Interviewer: What is the target, and where does the binder sit?

Designer: The target is human lysosomal thioesterase PPT2. The binder, an antibody Fv, sits across a strand and the loop that follows it, reaching a neighbouring aromatic patch and an acidic loop. All structures and binding effects here are computed predictions, not laboratory measurements.

Interviewer: The target sequence is: SYKPVIVVHGLFDSSYSFRHLLEYINETHPGTVVTVLDLFDGRESLRPLWEQVQGFREAVVPIMAKAPQGVHLICYSQGGLVCRALLSVMDDHNVDSFISLSSPQMGQYGDTDYLKWLFPTSMRSNLYRICYSPWGQEFSICNYWHDPHHDDLYLNASSFLALINGERDHPNATVWRKNFLRVGHLVLIGGPDDGVITPWQSSFFGFYDANETVLEMEEQLVYLRDSFGLKTLLARGAIVRCPMAGISHTAWHSNRTLYETCIEPWLS

The starting binder is: VH: QVQLVQSGAEVKKPGSSVKVSCKASGGTFSNYAISWVRQAPGQGLEYLGYIIPEYGTANYNEKFKGRVTITADKSTSTAYMELSSLRSEDTAVYYCARGSKWFDSLPYYMDVWGQGTMVTVSS VL: DVVMTQSPLSLPVTLGQPASISCRSSQSLVHSDGNTYLYWFQQRPGQSPRRLIYKVSNRDSGVPDRFSGSGSGTDFTLKISRVEAEDVGVYYCMQGTYWPPTFGQGTKLEIK

Predicted structure:
Amino acid sequence: SYKPVIVVHGLFDSSYSFRHLLEYINETHPGTVVTVLDLFDGRESLRPLWEQVQGFREAVVPIMAKAPQGVHLICYSQGGLVCRALLSVMDDHNVDSFISLSSPQMGQYGDTDYLKWLFPTSMRSNLYRICYSPWGQEFSICNYWHDPHHDDLYLNASSFLALINGERDHPNATVWRKNFLRVGHLVLIGGPDDGVITPWQSSFFGFYDANETVLEMEEQLVYLRDSFGLKTLLARGAIVRCPMAGISHTAWHSNRTLYETCIEPWLS
Amino acid sequence: QVQLVQSGAEVKKPGSSVKVSCKASGGTFSNYAISWVRQAPGQGLEYLGYIIPEYGTANYNEKFKGRVTITADKSTSTAYMELSSLRSEDTAVYYCARGSKWFDSLPYYMDVWGQGTMVTVSS
Amino acid sequence: DVVMTQSPLSLPVTLGQPASISCRSSQSLVHSDGNTYLYWFQQRPGQSPRRLIYKVSNRDSGVPDRFSGSGSGTDFTLKISRVEAEDVGVYYCMQGTYWPPTFGQGTKLEIK
């Protein structure tokens, strides 16, 4: 039998968005128990990410308890950050595959529909004034905003991303790294035609330097210092990179070729 | 300086398939996207798809989905394009092309091109 | 698919004179990252295509400075300030912002 699969949705999203993914899993892995968590749906996805992590943690505990052989996580967009934080804060998780489906793992520096809707006159170059304030950090979007031209503000103000990346000191950093390293595989999925995640390489732990040149995961300080275990996971052969062009942000969970190539092999 | 050398011209019957090779030399291969583009006689250019050999990930223009398969062999630095169920309309020169590293830019920048492979489909 | 429309399709030019080729897309080519992925290729008779310009206005290494690209949104132009005999061939624009990449019909440049 197959390990249970837990699905965590993204910003302004709900469990219905994953109906096609559920169909693909049923076709290739019949009998798999798949739970699409319906917490923090719609506007509730704007709540601070630490609040979302706590709620999702409470929901996954009974599922993991029923599956001592392990579970898989499929985490989409903003949901991939929630899942990475879950793996850091849970010392008893039993996740085999953590599948990160076009998630802004190193942050976001691009205009999104929600940012335009919330702040219609704001541009990515000036959004740091809102996001790097205590008030701004009460919104999930700002919890992973990463302005490469204001890195000092990011490092001081980020209540979420700078902490889970080990970019700012935290008393739990060593424990979080230990917990995250218990994952069997980290499967990174994304591509250049996403249209929302900016830079799209954030899904592979790449990000801009101060000149907006994208540096690969292996060039990032958090990788080089092994702040939360990326270097260790790569050396262990546990990081799988699965880039695919031609897929827009809303199509990652409804594209059969993507599923068959990048997701299916990891749902043992 | 990377060079892409393609296999020789082929003459095929309708309904058969063709597999064109593209060998890279003089540079790195596996972490670059290798694209395939065709040009019917006297016509413009048409994009078929790509592969990133390092990860084995490929995607295809929907127009050719189901008939085109793109693969790569990292050990020989060679990419392959196979087109099945050939029709007379598939008569064209088929080019492979390499762009920047997949991570640095979009896979279809196509700055280095092979010499082309003429495929003629006739009964 | 994004439709790329070139004009003119045939461009006879006197040696030493300027040439201008227009390319229009069916929708804006501005990517979410702020870049515009519009390319120009040259195909000399009997040869493979060669990339001249990437991202609207950036010349590739080895491309003479008489070639320049410009434009924004949906309207783009390739200019050759002084046409030389070696410039004979077909010129294609291509968009890379939206999957799949699509090419214009081509503009055949000939010396009068």

Numbering runs sequentially along each chain. Binder residues carry VH or VL, and the template is the best design so far. What is the predicted effect of VH N59H with VH L106T?

Designer: Negative, probably. The histidine keeps the hydrogen bond to the backbone of target A245 and adds contact with target M244 and G246, while the shorter threonine only grazes target P192. These contacts don't clearly explain a decline.

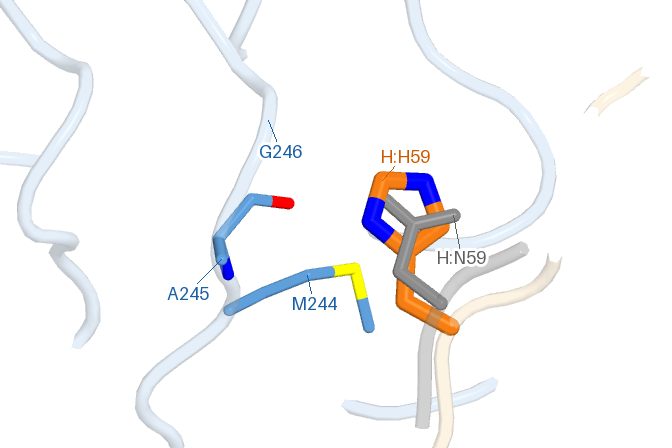
VH N59H beside target M244, A245 and G246, with the old side chain gray, the new one orange and the target blue. Each close-up shows one of several predicted models, with close polar atoms joined by dashes; the text follows the consensus of the predictions, so the two can differ.

Interviewer: Does VH F103Y with VH L106T strengthen binding?

Designer: No, predicted binding gets weaker. VH F103 lies against target Q201, V214, L215 and E216. Tyrosine keeps the backbone hydrogen bond to Q201 but rests only against E216, and the threonine again loosens contact with target P192. The added hydroxyl may suit this partly nonpolar patch poorly.

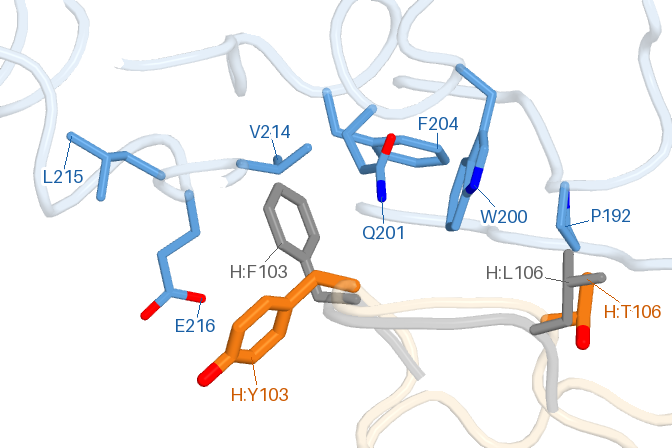
VH F103Y and VH L106T with target P192, Q201, V214, L215 and E216.

Interviewer: Do VH W102F and VH Y108H push affinity up or down?

Designer: Down, in the prediction. The tryptophan touches target W200, F204 and P243, whereas the smaller phenylalanine meets R241 and P243 and leaves the aromatics. The histidine loses the tyrosine's hydrogen bond to target D193. Either loss could matter.

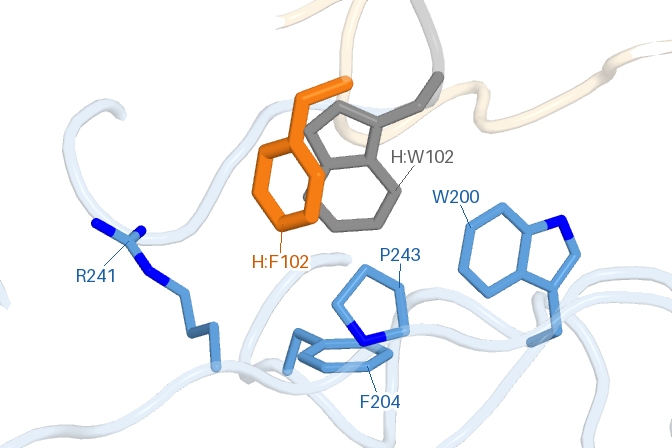
VH W102F among target W200, F204, R241 and P243.

Interviewer: What is the effect of VH N59S with VH L106T?

Designer: Positive, as modelled, so this becomes the template. Serine keeps the bond to the backbone of target A245 and also nestles against that residue, while the threonine has no steady contact. The VL W99 backbone gains a bond to target D193, and VH Y50 loses its bond to target A245. The first mutant shares the threonine, so serine appears preferable to histidine here.

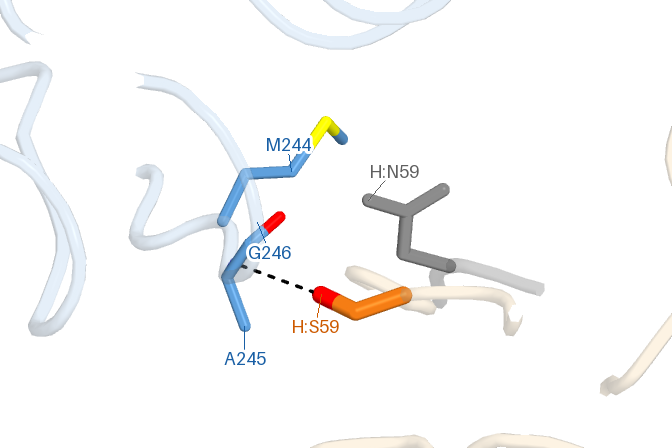
VH N59S beside target M244, A245 and G246.

Interviewer: Does VH T57V with VH S59N tighten the hold?

Designer: No, the computed hold weakens. VH T57 touches target C242 and P243 and hydrogen-bonds to the P243 backbone. Valine is similar in shape but has no hydroxyl, and touches target M244 instead. The asparagine still bonds to target A245 but gives up serine's close fit. The missing hydroxyl is a plausible cause, though not an isolated one.

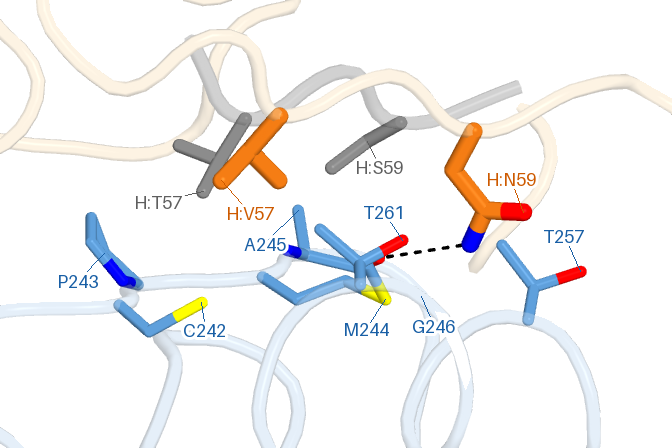
VH T57V and VH S59N with target C242, P243, M244 and A245.

Interviewer: Which way do VH S59N and VL H31R move affinity?

Designer: Neither direction, the prediction suggests, so the template stays. Where the histidine has no steady contact, arginine bonds to the backbone of target P192 and forms a salt bridge with target D193. The asparagine keeps the bond to target A245. However, VH W102 loses target F204 and R241, perhaps offsetting the gains.

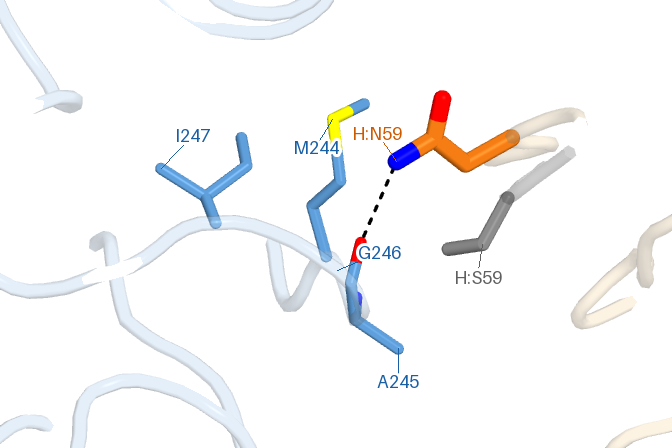
VH S59N beside target M244, A245, G246 and I247.

Interviewer: What does VH T57Y do to predicted binding?

Designer: Negative, and by a large margin. Tyrosine leans on target C242 and T261, but both the contact with target P243 and the bond to its backbone disappear. New contacts elsewhere don't compensate. Together with the valine mutant, this suggests the position needs a hydroxyl on a short side chain.

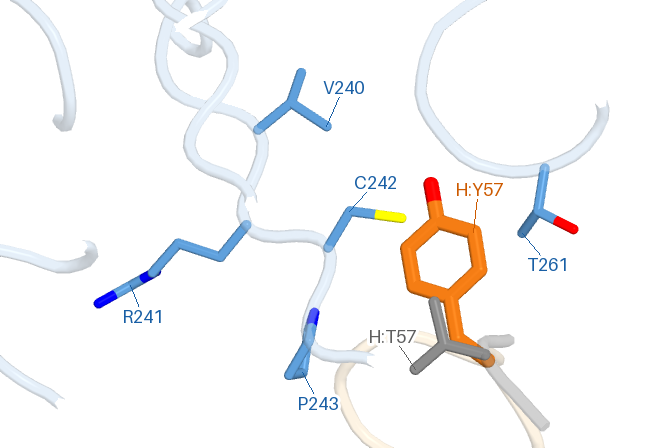
VH T57Y with target R241, C242, P243 and T261.

Interviewer: Does VL H31R alone strengthen binding?

Designer: No, predicted binding stays roughly where it is. Arginine again reaches target P192 and D193, but the VL W99 backbone loses its bond to D193. An exposed salt bridge must repay the cost of stripping water from its charges, which may leave little gain.

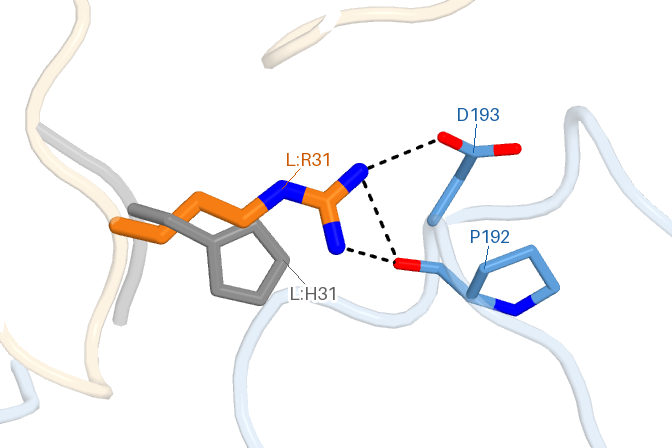
VL H31R near target P192 and D193, with the old binder laid onto the new pose.

Interviewer: What is your view of VH A33Y with VH S59N, up or down?

Designer: Up, as computed. Tyrosine reaches target A245, where alanine has no steady contact. The asparagine keeps its bond to the A245 backbone, and VH Y50 regains its own. VH S59N makes little apparent difference alongside VL H31R, so I suspect the ring helps by filling space, though it isn't tested alone. This is the new template, differing from the start by VH A33Y and VH L106T.

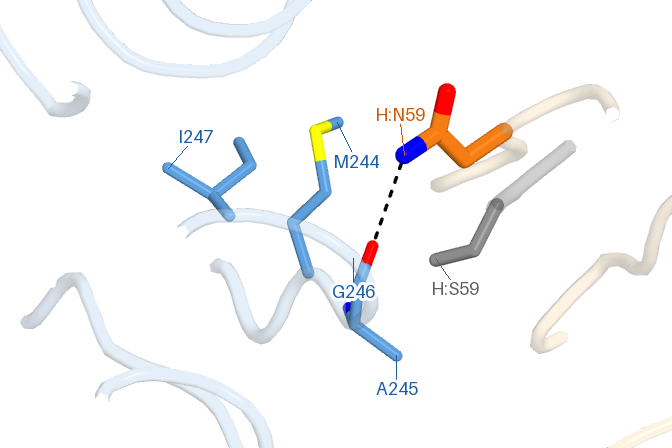
VH S59N next to target M244, A245, G246 and I247.

Interviewer: What is the effect of VH Y33A with VH E54D?

Designer: Negative, in the prediction. Alanine gives up the contact with target A245, while neither acidic side chain at VH position 54 steadily touches the target. Removing the ring seems the likelier cause.

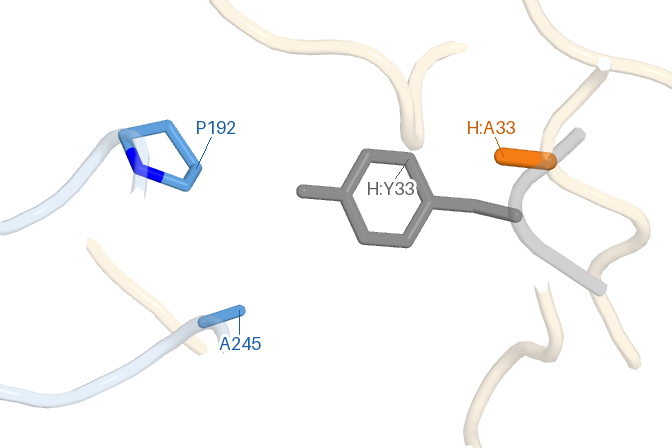
VH Y33A with target P192 and A245.

Interviewer: Does VH Y33A with VH A58S improve the grip?

Designer: No, the modelled grip gets far weaker. The ring's contact with target A245 goes again, and VH T57 loses target C242 and T261. At VH position 58, alanine only brushes target M244 and T257, and serine only M244. The contacts don't fully explain so large a drop.

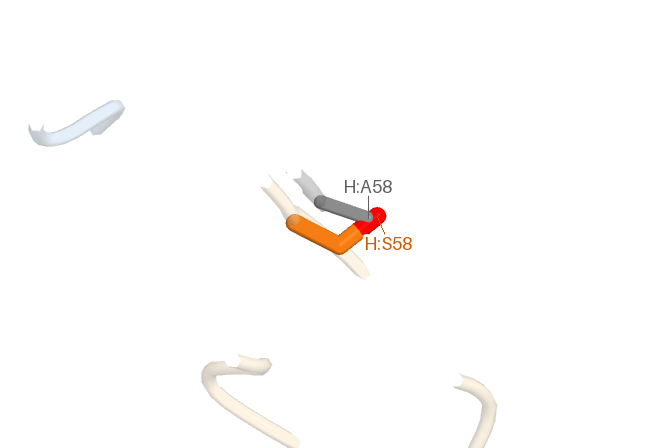
VH A58S, with no target residue close enough to be drawn.

Interviewer: Do VL D33Y and VL W99K raise or lower affinity?

Designer: They lower predicted affinity sharply. The aspartate only skims the target, whereas tyrosine bonds to the backbones of target G195 and I197 and also touches T198 and W200. Lysine nearly loses the tryptophan's contact with target G246, and VH Y108 loses its bond to target D193. Trading a broad ring for a flexible charge may be costly, but either mutation could be responsible.

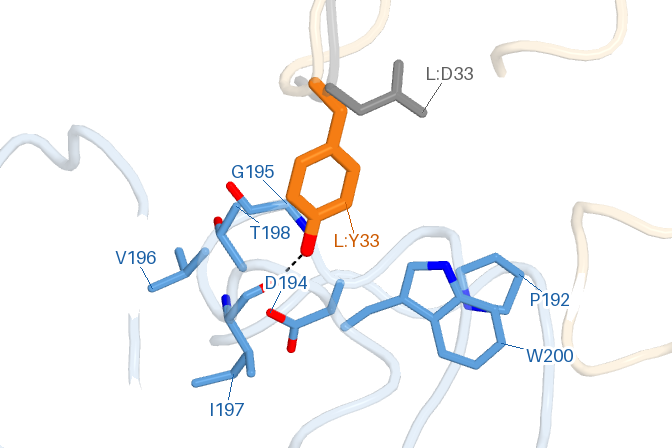
VL D33Y with target G195, I197, T198 and W200, the old binder laid onto the new pose.

Interviewer: How do VL H31R and VL S32F affect predicted binding?

Designer: Neutral. In this template the histidine already bonds to the backbone of target P192. Arginine keeps that and adds contact and a salt bridge with target D193. Phenylalanine touches target G195 just as serine does, so its bulk finds no new partner.

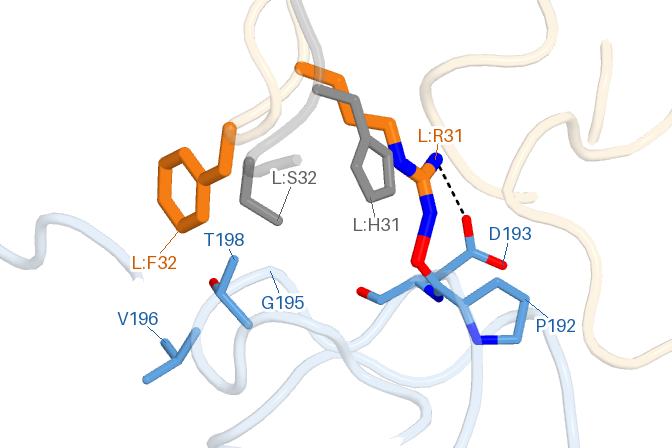
VL S32F and VL H31R with target P192, D193 and G195.

Interviewer: Does VH Y33A with VH F103L strengthen binding?

Designer: No, it is expected to be far weaker. The binder can't be placed reliably, so I can't describe new contacts. The mutant removes the ring against target A245 and the ring against target Q201, V214, L215 and E216. Losing both may leave too little to anchor it.

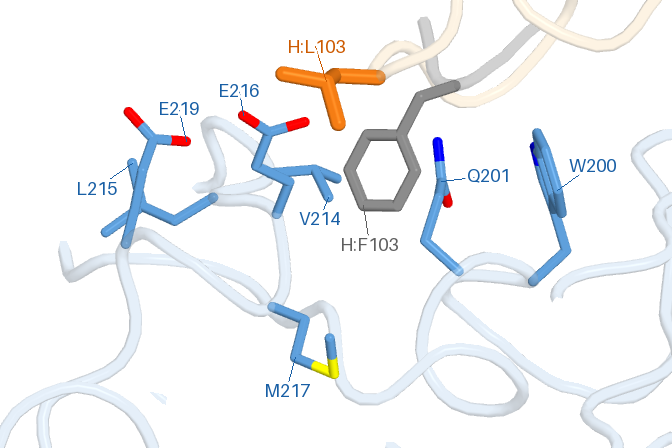
VH F103L with target Q201, V214, L215 and E216.

Interviewer: Do VL H31R and VL P101R push affinity up or down?

Designer: Slightly up, as predicted, and both join the template. VL R31 keeps the histidine's bond to the backbone of target P192. VL R101 forms a salt bridge with target D193, where proline has no steady contact, although VH Y108 loses its bond there. VL S32 gains a backbone bond with target D111, and VL D33 gains one to target R124. Since VL H31R is neutral earlier, the gain may come from VL R101 or from the pairing.

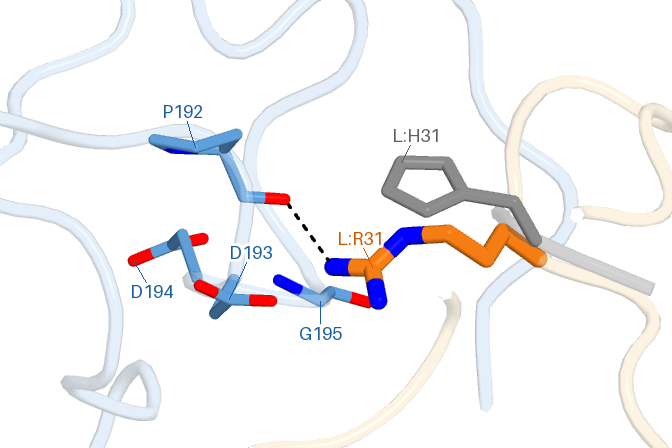
VL H31R beside target P192, D193, D194 and G195.

Interviewer: Which design is best overall?

Designer: That last mutant, carrying VH A33Y, VH L106T, VL H31R and VL P101R. Its predicted binding is far better than that of the starting design, and its interface is modelled with confidence.

Its sequence is: VH: QVQLVQSGAEVKKPGSSVKVSCKASGGTFSNYYISWVRQAPGQGLEYLGYIIPEYGTANYNEKFKGRVTITADKSTSTAYMELSSLRSEDTAVYYCARGSKWFDSTPYYMDVWGQGTMVTVSS VL: DVVMTQSPLSLPVTLGQPASISCRSSQSLVRSDGNTYLYWFQQRPGQSPRRLIYKVSNRDSGVPDRFSGSGSGTDFTLKISRVEAEDVGVYYCMQGTYWPRTFGQGTKLEIK

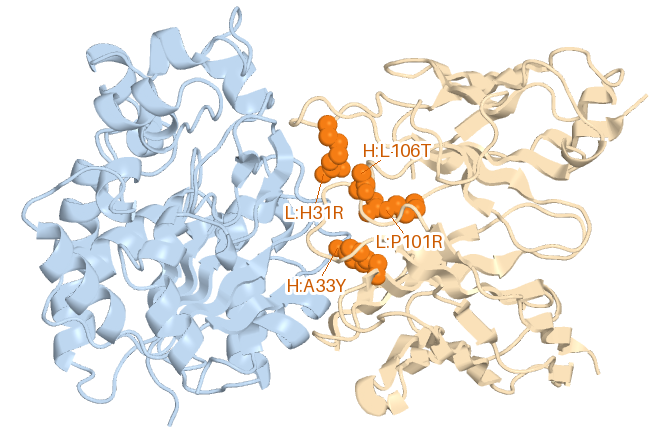
The whole final complex, with the target pale blue, the binder pale orange and side chains that differ from the start as orange spheres.

Interviewer: So what does this target want from a binder?

Designer: The predictions favor hydrogen bonds to the target backbone at P243 and A245. VH T57 supplies a short hydroxyl for the former, while VH Y50 and asparagine or serine at VH position 59 serve the latter. VH I52 and VH Y55 cover target P243, and VH Y33 adds a ring against target A245.

They also favor aromatics at VH W102, against target W200 and F204, at VH F103, against target V214 and L215, and at VL W99, against target G246. Near target D193, the paired VL R31 and VL R101 help slightly, while VL R31 alone brings no clear gain.

The mutants to avoid put valine or tyrosine at VH position 57, or replace the rings at VH Y33, VH W102, VH F103, VH Y108 or VL W99. Most of those mutations come in pairs, so their individual costs are uncertain, but the predictions favor preserving this core while adding contacts around it.